An arginine near the C terminus of the chromosome partitioning protein ParA from Gammaproteobacteria marked the site addressed here, a largely helical surface with several acidic residues. The binder was an antibody Fv. Every structure and binding outcome described below came from computation, and none from experiment.

Target sequence (possibly a single domain of ParA): MSIQNIRLLLNQLQDEIRTTDLDPETRRMIEDLEAEVQSVHDIDSDDADRDMDGADTTQIAEQATLLETRFAAEHPTAERVMREIINTLARIGI

Starting design: VH: EVQLVQSGAEVKKPGASVKVSCKASGYYFLVSVMYWVRQAPGQGLEWIGEILTRYRDTNFNEKFKSRATLTVDTSTSTAYLELSSLRSEDTAVYYCARNASLDYWGQGTLVTVSS VL: DIQMTQSPSSLSASVGDRVTITCKASQNINNYLAWFQQKPGKAPKGLIRSANRLRSGVPSRFSGSGSGTDFTLTISSLQPEDFATYYCQQYYDNRTTFGQGTKVEIK

Predicted structure:
């Protein structure tokens, strides 16, 4: 249960959507989430189990729920990956 | 600031049920895990179970699985533990705590089971 | 389940002493270990997560070390407010378990 697991799941998400024609807004949301996860990883080095009190950790959780909602109607495999990301965030307290 | 505020003390007879509440504030409740832990008088900490608040998935210590129920009310950011078929050995302080590493704890709820 | 064994069960110490508490896991838990302090009538308070990461607001005299199966909590110079019971917790799997506790008492 770590921020590194989130990065692995984001790589899996990219694989699931590699051939999908996503709208520009959804593509931007994915890029923003990846950037926020990278920012948390850089601060917390290789151990991504962190005791967080910053707005950026809440922002990761909020961005993930928005993406999961957008995938729910048309991208069920991507939605399942987003659910795993959300559950991992919940356990590590991001 | 993160706060977990629990319901007040309960006195129960053997065979009854108890429902303890834990109201959360100061964080994004909808993407979180609530843990339930108990401590009998003079004893150590014992994990009861967990609930993931968004999808309501649960996981239990097998000792409690047949008697414990975990629920959430997302509109009030409140988690609940219900423990049925109470016995005298269930007398304990019951805590809610959040995240896998239990970074914030409720104040505890004393449940006394006596005949 | 992963068993967590603390040593010692209790100890007596004086203000200013260096105190060391150990916690052993029955299997590898990497660094998924937390330490807690509990005073009578109070909920536990988190001290350390990830074996060695001090939580916000915890005095620097507390430190943690170890990985795998053997872990140590150290208080470099014991203060009057540090007399309490200390617990370790593994959160490696989704079936978290605690050590039995170590009571630190005034000598």
């Amino acid at each position: 249960m770590s921020i590194q697991n989130i990065r692995l799941l984001l790589n899996q998400l990219q694989d699931e959507i590699r051939t999908t024609d996503l709208d520009p807004e959804t593509r931007r949301m994915i890029e923003d989430l990846e950037a926020e996860v990278q920012s948390v990883h850089d601060i917390d080095s290789d151990d991504a189990d962190r005791d967080m009190d910053g707005a950026d950790t809440t922002q990761i959780a909020e961005q993930a729920t928005l993406l999961e909602t957008r995938f729910a109607a048309e991208h069920p495999t991507a939605e399942r990956v987003m659910r795993e990301i959300i559950n991992t965030l919940a356990r590590i307290g991001i | 600031e993160v706060q977990l505020v629990q319901s007040g003390a309960e006195v129960k007879k053997p065979g009854a049920s108890v429902k303890v509440s834990c109201k959360a504030s100061g964080y994004y409740f909808l993407v979180s895990v609530m843990y339930w832990v108990r401590q009998a008088p003079g004893q150590g900490l014992e994990w009861i179970g967990e609930i993931l608040t968004r999808y309501r998935d649960t996981n239990f210590n097998e000792k409690f699985k047949s008697r414990a129920t975990l629920t959430v009310d997302t509109s009030t950011s409140t988690a609940y533990l219900e423990l049925s078929s109470l016995r005298s050995e269930d007398t304990a302080v019951y805590y809610c705590a959040r995240n896998a590493s239990l970074d914030y704890w409720g104040q505890g709820t004393l449940v006394t089971v006596s005949s | 389940d992963i068993q967590m064994t603390q040593s010692p069960s209790s100890l007596s110490a004086s203000v200013g002493d260096r105190v060391t508490i150990t916690c052993k896991a029955s299997q590898n838990i990497n660094n998924y270990l937390a330490w807690f302090q509990q005073k009578p009538g109070k909920a536990p308070k988190g001290l350390i997560r990830s074996a060695n990461r001090l939580r916000s607001g915890v005095p620097s005299r507390f430190s943690g070390s170890g990985s795998g199966t053997d872990f140590t909590l150290t208080i470099s110079s014991l203060q009057p407010e540090d007399f309490a019971t200390y617990y370790c917790q593994q959160y490696y799997d989704n079936r978290t378990t605690f050590g039995q506790g170590t009571k630190v008492e005034i000598k």

Residues were numbered sequentially along each chain, without an antibody numbering scheme. Binder residues are labelled VH or VL, and target residues ParA. A script chose the mutations, building each candidate on the best design so far.

## Candidate 1

The first mutation, VH p.Asn99Asp, fell in CDR-H3, where the asparagine rested against ParA Gly93. Predicted engagement of the target persisted essentially unchanged, and the starting design was retained.

The aspartate lay against the same glycine. The two side chains are nearly identical in shape, and the added charge apparently found no partner.

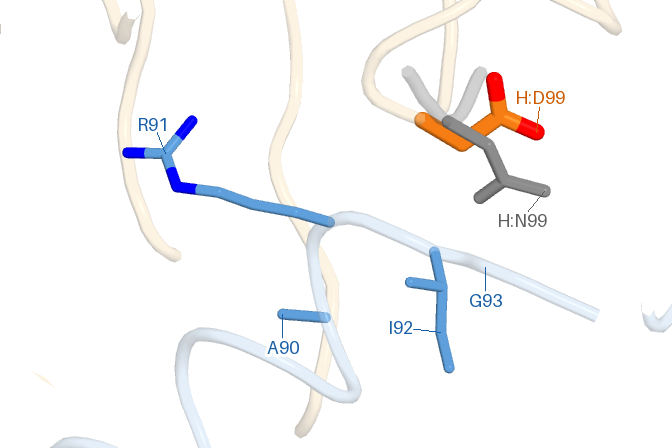
VH p.Asn99Asp near ParA Arg91, Ile92 and Gly93, with the old side chain in gray, the new one in orange and target residues in blue. The close-ups each come from a single predicted structure, whose polar contacts are dashed; the text goes by what most predictions agree on, which may be fewer bonds.

## Candidate 2

VH p.Asp57Glu in CDR-H2 was combined with VH p.Asn99Thr. The aspartate had no stable contact with the target, and the asparagine touched ParA Gly93. Benchmarked against the starting design, this variant ranked higher for predicted binding, and both mutations were carried forward.

VH Glu57 formed a hydrogen bond with ParA Asn87, and VH Thr99 met ParA Ile92 as well as Gly93, while VH Val31 lost contact with ParA Leu89. The longer reach of glutamate and the methyl group of threonine were both plausible contributors, but their effects could not be separated.

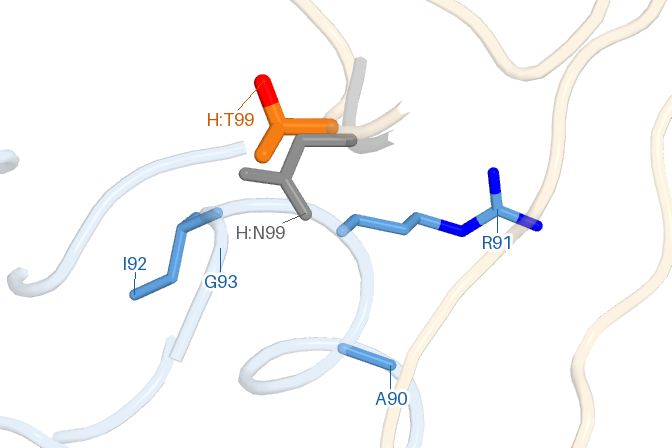
VH p.Asn99Thr beside ParA Ile92 and Gly93.

## Candidate 3

VL p.Tyr32Glu replaced a CDR-L1 ring that lay against ParA Met1 and Ser2. On our reading of the models, the mutation was a gain for binding, and it was carried forward.

The glutamate formed a hydrogen bond with the backbone of ParA Met1. A carboxylate is a good acceptor for the backbone nitrogen at the start of a chain, and this directed interaction was probably worth more than the ring's surface contact.

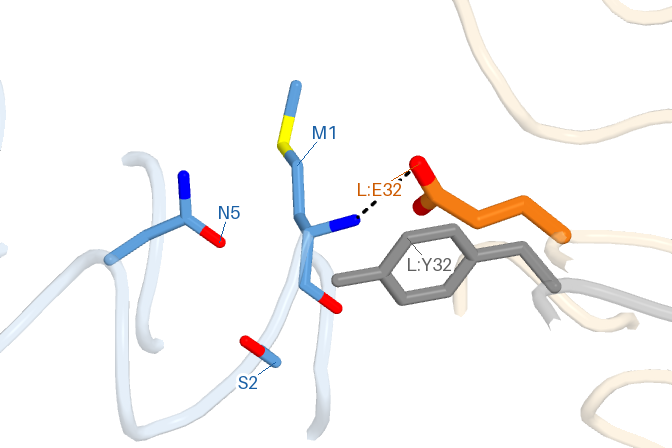
VL p.Tyr32Glu with ParA Met1, Ser2 and Asn5.

## Candidate 4

In CDR-L3, VL p.Asn94Arg altered a residue that leaned on ParA Arg91. Predicted affinity stayed about the same, and the mutation was not kept.

The new arginine still touched ParA Arg91, bringing two positive charges close together, and VH Val33 lost contact with ParA Ala90. Neither change carried an evident cost, perhaps because the long, flexible side chain could accommodate the repulsion.

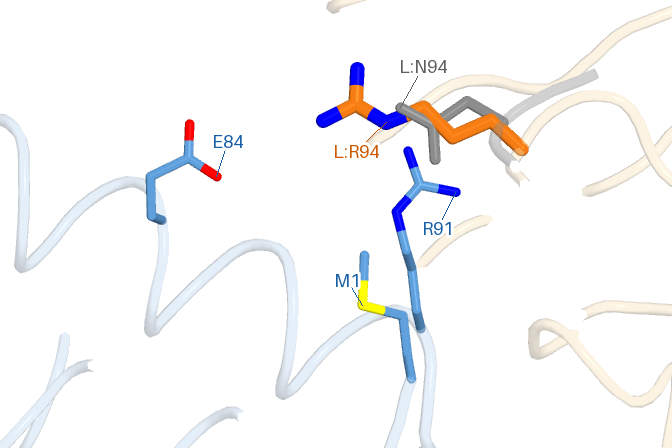
VL p.Asn94Arg with ParA Met1, Glu84 and Arg91.

## Candidate 5

VH p.Glu57Gln removed the charge from a residue that, in the model of the best design so far, formed a salt bridge with ParA Arg83. Our calculations indicated that the mutation was roughly neutral toward complex formation, and the glutamate was retained.

The glutamine made no persistent contact with the target. The salt bridge therefore seemed dispensable, as ion pairs exposed to water often are.

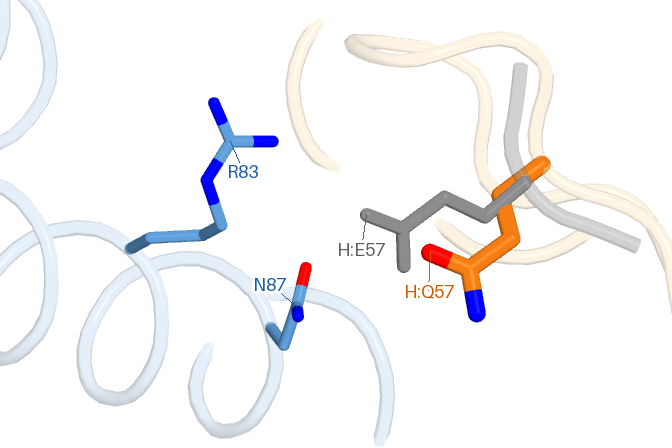
VH p.Glu57Gln near ParA Arg83 and Asn87.

## Candidate 6

VH p.Val33Arg replaced a compact CDR-H1 residue seated against ParA Ala90 and Arg91. With this mutation, predicted binding suffered, and the candidate was set aside.

The arginine kept both contacts and added a hydrogen bond to ParA Asn87, and a backbone hydrogen bond appeared between VL Tyr91 and ParA Arg91. However, the salt bridge from VH Glu50 to ParA Arg91 disappeared, as did the contact between VH Tyr55 and ParA Asn87. A bulky cation here probably crowded the target arginine or competed for its acidic partner, outweighing the new hydrogen bonds.

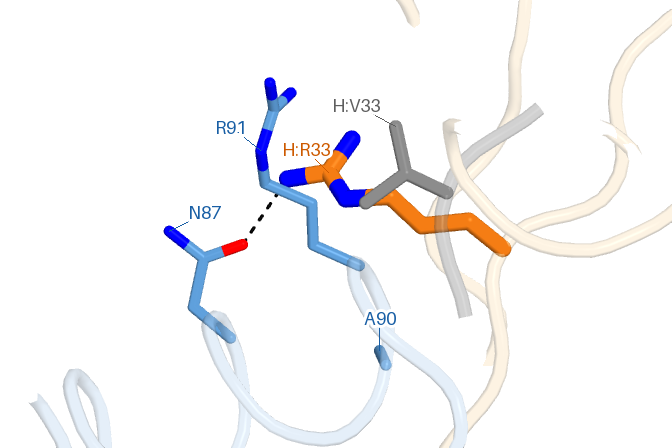
VH p.Val33Arg with ParA Asn87, Ala90 and Arg91.

## Candidate 7

VH p.Leu52Glu and VH p.Arg54Glu were introduced together in CDR-H2. The leucine rested on ParA Asn87, while the arginine lay across ParA Thr65 and Ile86 and formed a salt bridge with ParA Glu68. Modelled engagement of the target waned, and neither mutation was kept.

Both glutamates only grazed the surfaces their predecessors had covered, and VH Tyr55 no longer lay against ParA Glu68 or Asn87. Lost nonpolar contact and new negative charge near ParA Glu68 may have loosened the loop, although the responsibility of each mutation remained unresolved.

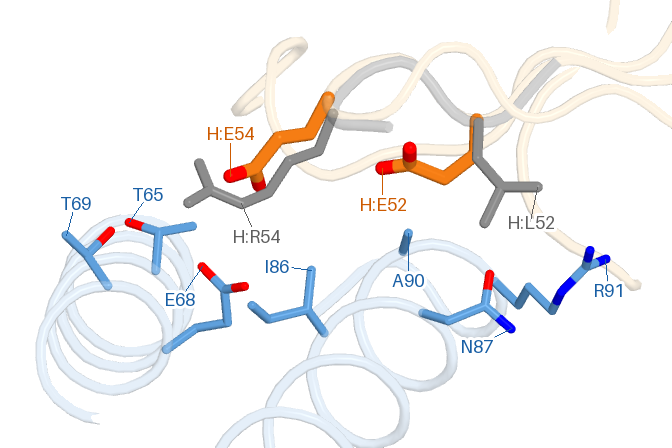
VH p.Arg54Glu and p.Leu52Glu with ParA Thr65, Glu68, Ile86 and Asn87.

## Candidate 8

VH p.Ala100Asn changed a CDR-H3 residue that touched ParA Arg91 and shared a backbone-to-backbone hydrogen bond with it. Against the best design so far, the variant ranked higher for predicted binding, and the mutation was carried forward.

The asparagine preserved those interactions, reached ParA Ile92 and formed a hydrogen bond with the backbone of ParA Met1. The backbones of VL Tyr91 and Tyr92 also bonded to that of ParA Met1, although VH Val31 and Arg54 lost contact with ParA Ile86. The small amide appeared to bridge the two ends of the target chain and help settle its N terminus against CDR-L3.

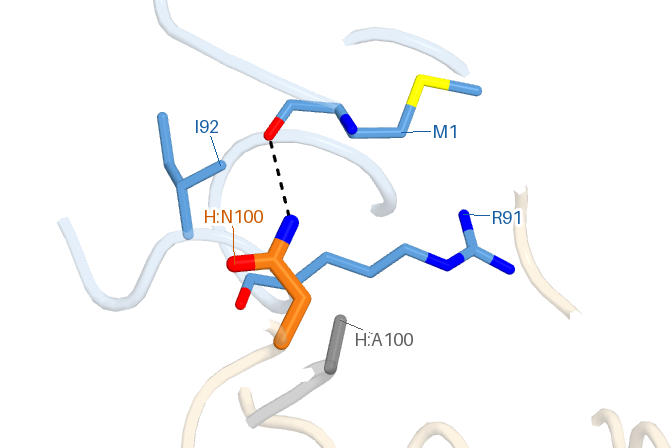
VH p.Ala100Asn with ParA Met1, Arg91 and Ile92.

## Candidate 9

VH p.Tyr28Ser was paired with VH p.Arg54Tyr. The CDR-H1 tyrosine covered ParA Thr58, Ala61 and Glu62, and the arginine touched ParA Thr65 and paired with ParA Glu68. As we read the predictions, the combination made little difference to binding, and it was not adopted.

VH Ser28 touched only ParA Thr58. VH Tyr54 lay on ParA Thr65 and Ile86 but could not form the salt bridge, and VH Tyr55 no longer rested on ParA Glu68. Either the lost contacts mattered little or the new ring compensated for them.

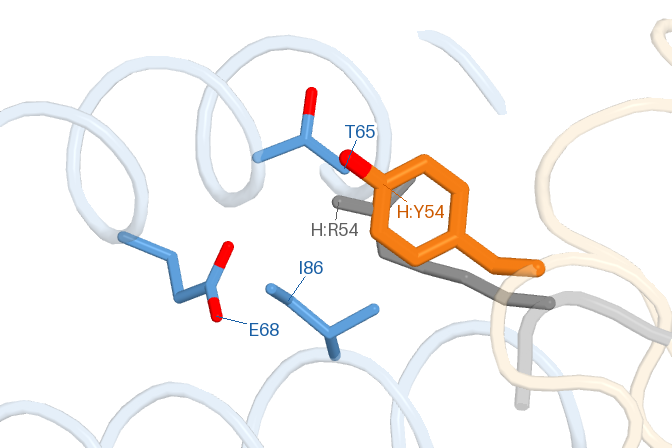
VH p.Arg54Tyr with ParA Thr65, Glu68 and Ile86.

## Candidate 10

VH p.Tyr28Ser was next combined with VH p.Val33Ala, trimming the ring over ParA Thr58, Ala61 and Glu62 and the valine against ParA Ala90 and Arg91. Predicted affinity stayed about level, and the best design so far was retained.

The serine had no lasting target contact. The alanine left ParA Arg91 but still touched ParA Ala90, with which it formed a backbone-to-backbone hydrogen bond. VH Arg54 and Tyr55 both lost their interactions with ParA Glu68. That so much could be shed suggested that this side of the interface bore little of the load.

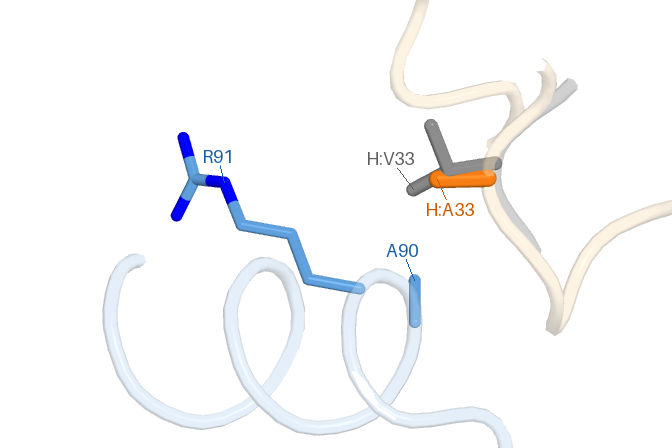
VH p.Val33Ala beside ParA Ala90 and Arg91.

## Candidate 11

VL p.Leu54Phe enlarged a CDR-L2 residue that only brushed ParA Ala48. The calculations indicated an approximately neutral effect on complex formation, and the mutation was not kept.

The phenylalanine made glancing contact with ParA Ala48 and Asp51. This acidic loop presumably offered little nonpolar surface against which to bury a ring.

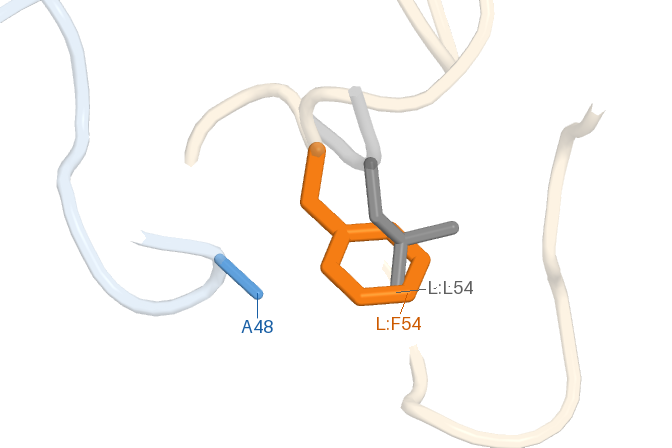
VL p.Leu54Phe near ParA Ala48.

## Candidate 12

VH p.Glu57Asp and VL p.Glu32Tyr restored two starting residues. VH Glu57 had a salt bridge with ParA Arg83 and a hydrogen bond with ParA Asn87, while VL Glu32 bonded to the ParA Met1 backbone and touched Met1 and Ser2. As to this pair, computed binding suffered, and both glutamates were retained.

The aspartate scarcely reached ParA Asn87, and the tyrosine touched ParA Met1 without a hydrogen bond. VH Asn100 and VL Arg53 also lost their hydrogen bonds to the backbones of ParA Met1 and Asp44, respectively. Given candidates 3 and 5, the VL reversion was the likelier cause, though this candidate did not isolate it.

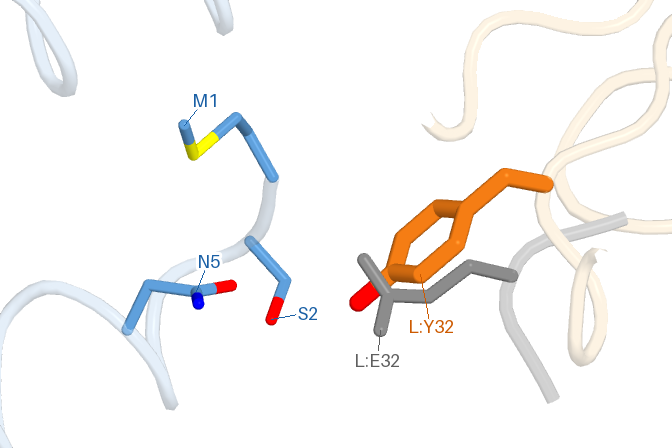
VL p.Glu32Tyr with ParA Met1, Ser2 and Asn5.

## Candidate 13

VH p.Val33Ala was examined alone, again shortening the side chain that met ParA Ala90 and Arg91. Predicted engagement of the target remained much as before, and the valine was kept.

The alanine again touched ParA Ala90 and bonded to it through the backbone. Contacts from VH Tyr28 to ParA Ala61 and from VH Tyr55 to ParA Asn87 lapsed, along with the salt bridge from VH Arg54 to ParA Glu68. The position thus seemed to accept a smaller residue more readily than the large cation of candidate 6.

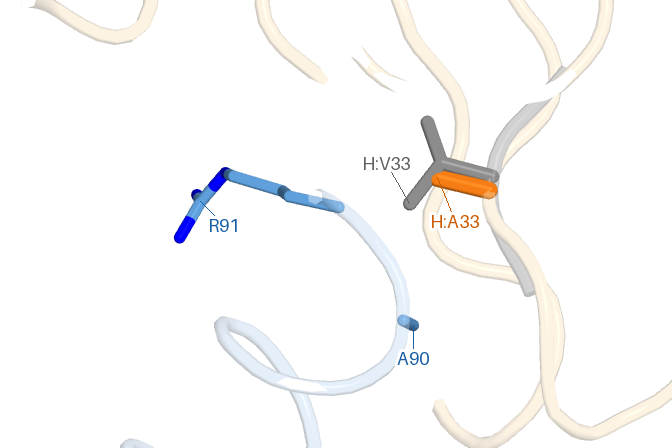
VH p.Val33Ala, as a single mutation, with ParA Ala90 and Arg91.

## Candidate 14

VH p.Asn100Tyr was combined with VL p.Glu32Asp. Both original residues formed hydrogen bonds with the ParA Met1 backbone. The asparagine also touched ParA Ile92 and Arg91, sharing a backbone bond with the latter, and the glutamate touched ParA Met1 and Ser2. Compared with the best design so far, the variant ranked lower for predicted binding and was set aside.

Both replacements kept their hydrogen bonds, but the aspartate lost the accompanying surface contacts, and the tyrosine now pressed on ParA Met1. The backbone bonds from VL Tyr91 and Tyr92 to ParA Met1 disappeared. The bulkier ring, the shorter acid or both may have drawn the N terminus out of position.

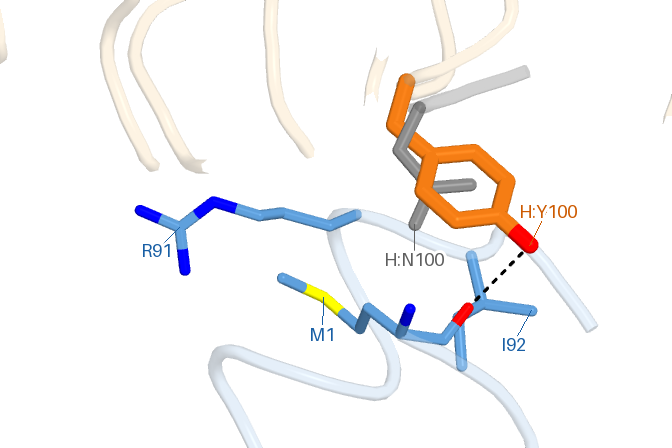
VH p.Asn100Tyr with ParA Met1, Arg91 and Ile92.

## Candidate 15

VH p.Glu50Lys reversed the charge of the CDR-H2 residue that formed a salt bridge with ParA Arg91. In our interpretation of the models, this was a large loss for binding, and the mutation was rejected.

The lysine found no stable partner on the target, and the binding pose shifted. VH Asn100 lost its hydrogen bond to ParA Met1 and its contact with ParA Ile92, and the salt bridge between VL Arg53 and ParA Asp44 broke. These distant effects suggested that the original ion pair helped position the whole Fv, and that replacing attraction with repulsion dislodged it.

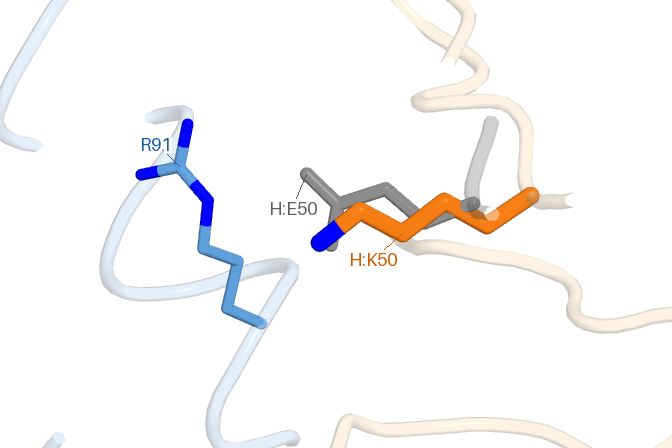
VH p.Glu50Lys near ParA Arg91.

## Final design and preferences of the site

The best design overall was candidate 8, carrying VH p.Asp57Glu, p.Asn99Thr and p.Ala100Asn together with VL p.Tyr32Glu. It ranked far above the starting design for predicted binding, and its modelled interface was of moderate confidence.

Final design: VH: EVQLVQSGAEVKKPGASVKVSCKASGYYFLVSVMYWVRQAPGQGLEWIGEILTRYRETNFNEKFKSRATLTVDTSTSTAYLELSSLRSEDTAVYYCARTNSLDYWGQGTLVTVSS VL: DIQMTQSPSSLSASVGDRVTITCKASQNINNELAWFQQKPGKAPKGLIRSANRLRSGVPSRFSGSGSGTDFTLTISSLQPEDFATYYCQQYYDNRTTFGQGTKVEIK

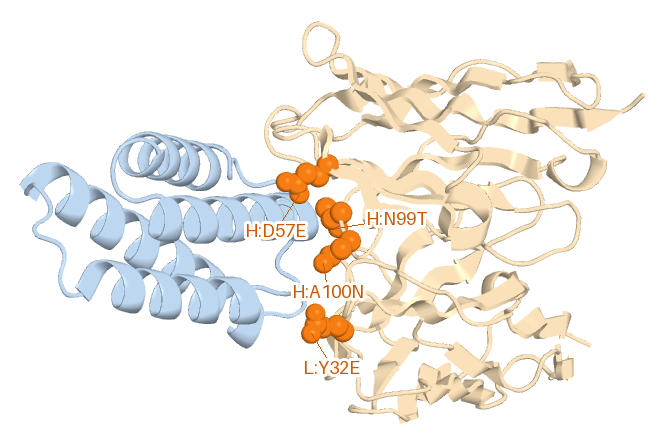
The final complex, with ParA in pale blue, the Fv in pale orange and side chains that differ from the start as orange spheres.

The predictions favored an interface built around ParA Arg91 and Met1. At ParA Arg91, they favored an acidic partner at VH Glu50 and a small neighbor, valine or alanine, at VH position 33. At ParA Met1, they favored hydrogen bonds to the backbone from VL Glu32 and VH Asn100, supported by the main chain of VL Tyr91 and Tyr92. Because these bonds involved the first residue of the modelled chain, they might not carry over to a longer construct.

VH Thr99 against ParA Ile92 and VH Glu57 near ParA Arg83 and Asn87 were favored as a pair, though the charge of the latter appeared optional. VH Tyr28, VL Leu54, VL Asn94 and the salt bridge to ParA Glu68 tolerated the changes tried. VL Arg49 and Arg53 paired with ParA Asp44, and VH Arg98 with ParA Asp53, but these arginines were never mutated.

The predictions disfavored acids at VH positions 52 and 54 together, tyrosine in place of VL Glu32, and tyrosine at VH position 100 combined with aspartate at VL position 32. They also disfavored arginine at VH position 33 and, most strongly, lysine at VH position 50, where an acid had met ParA Arg91.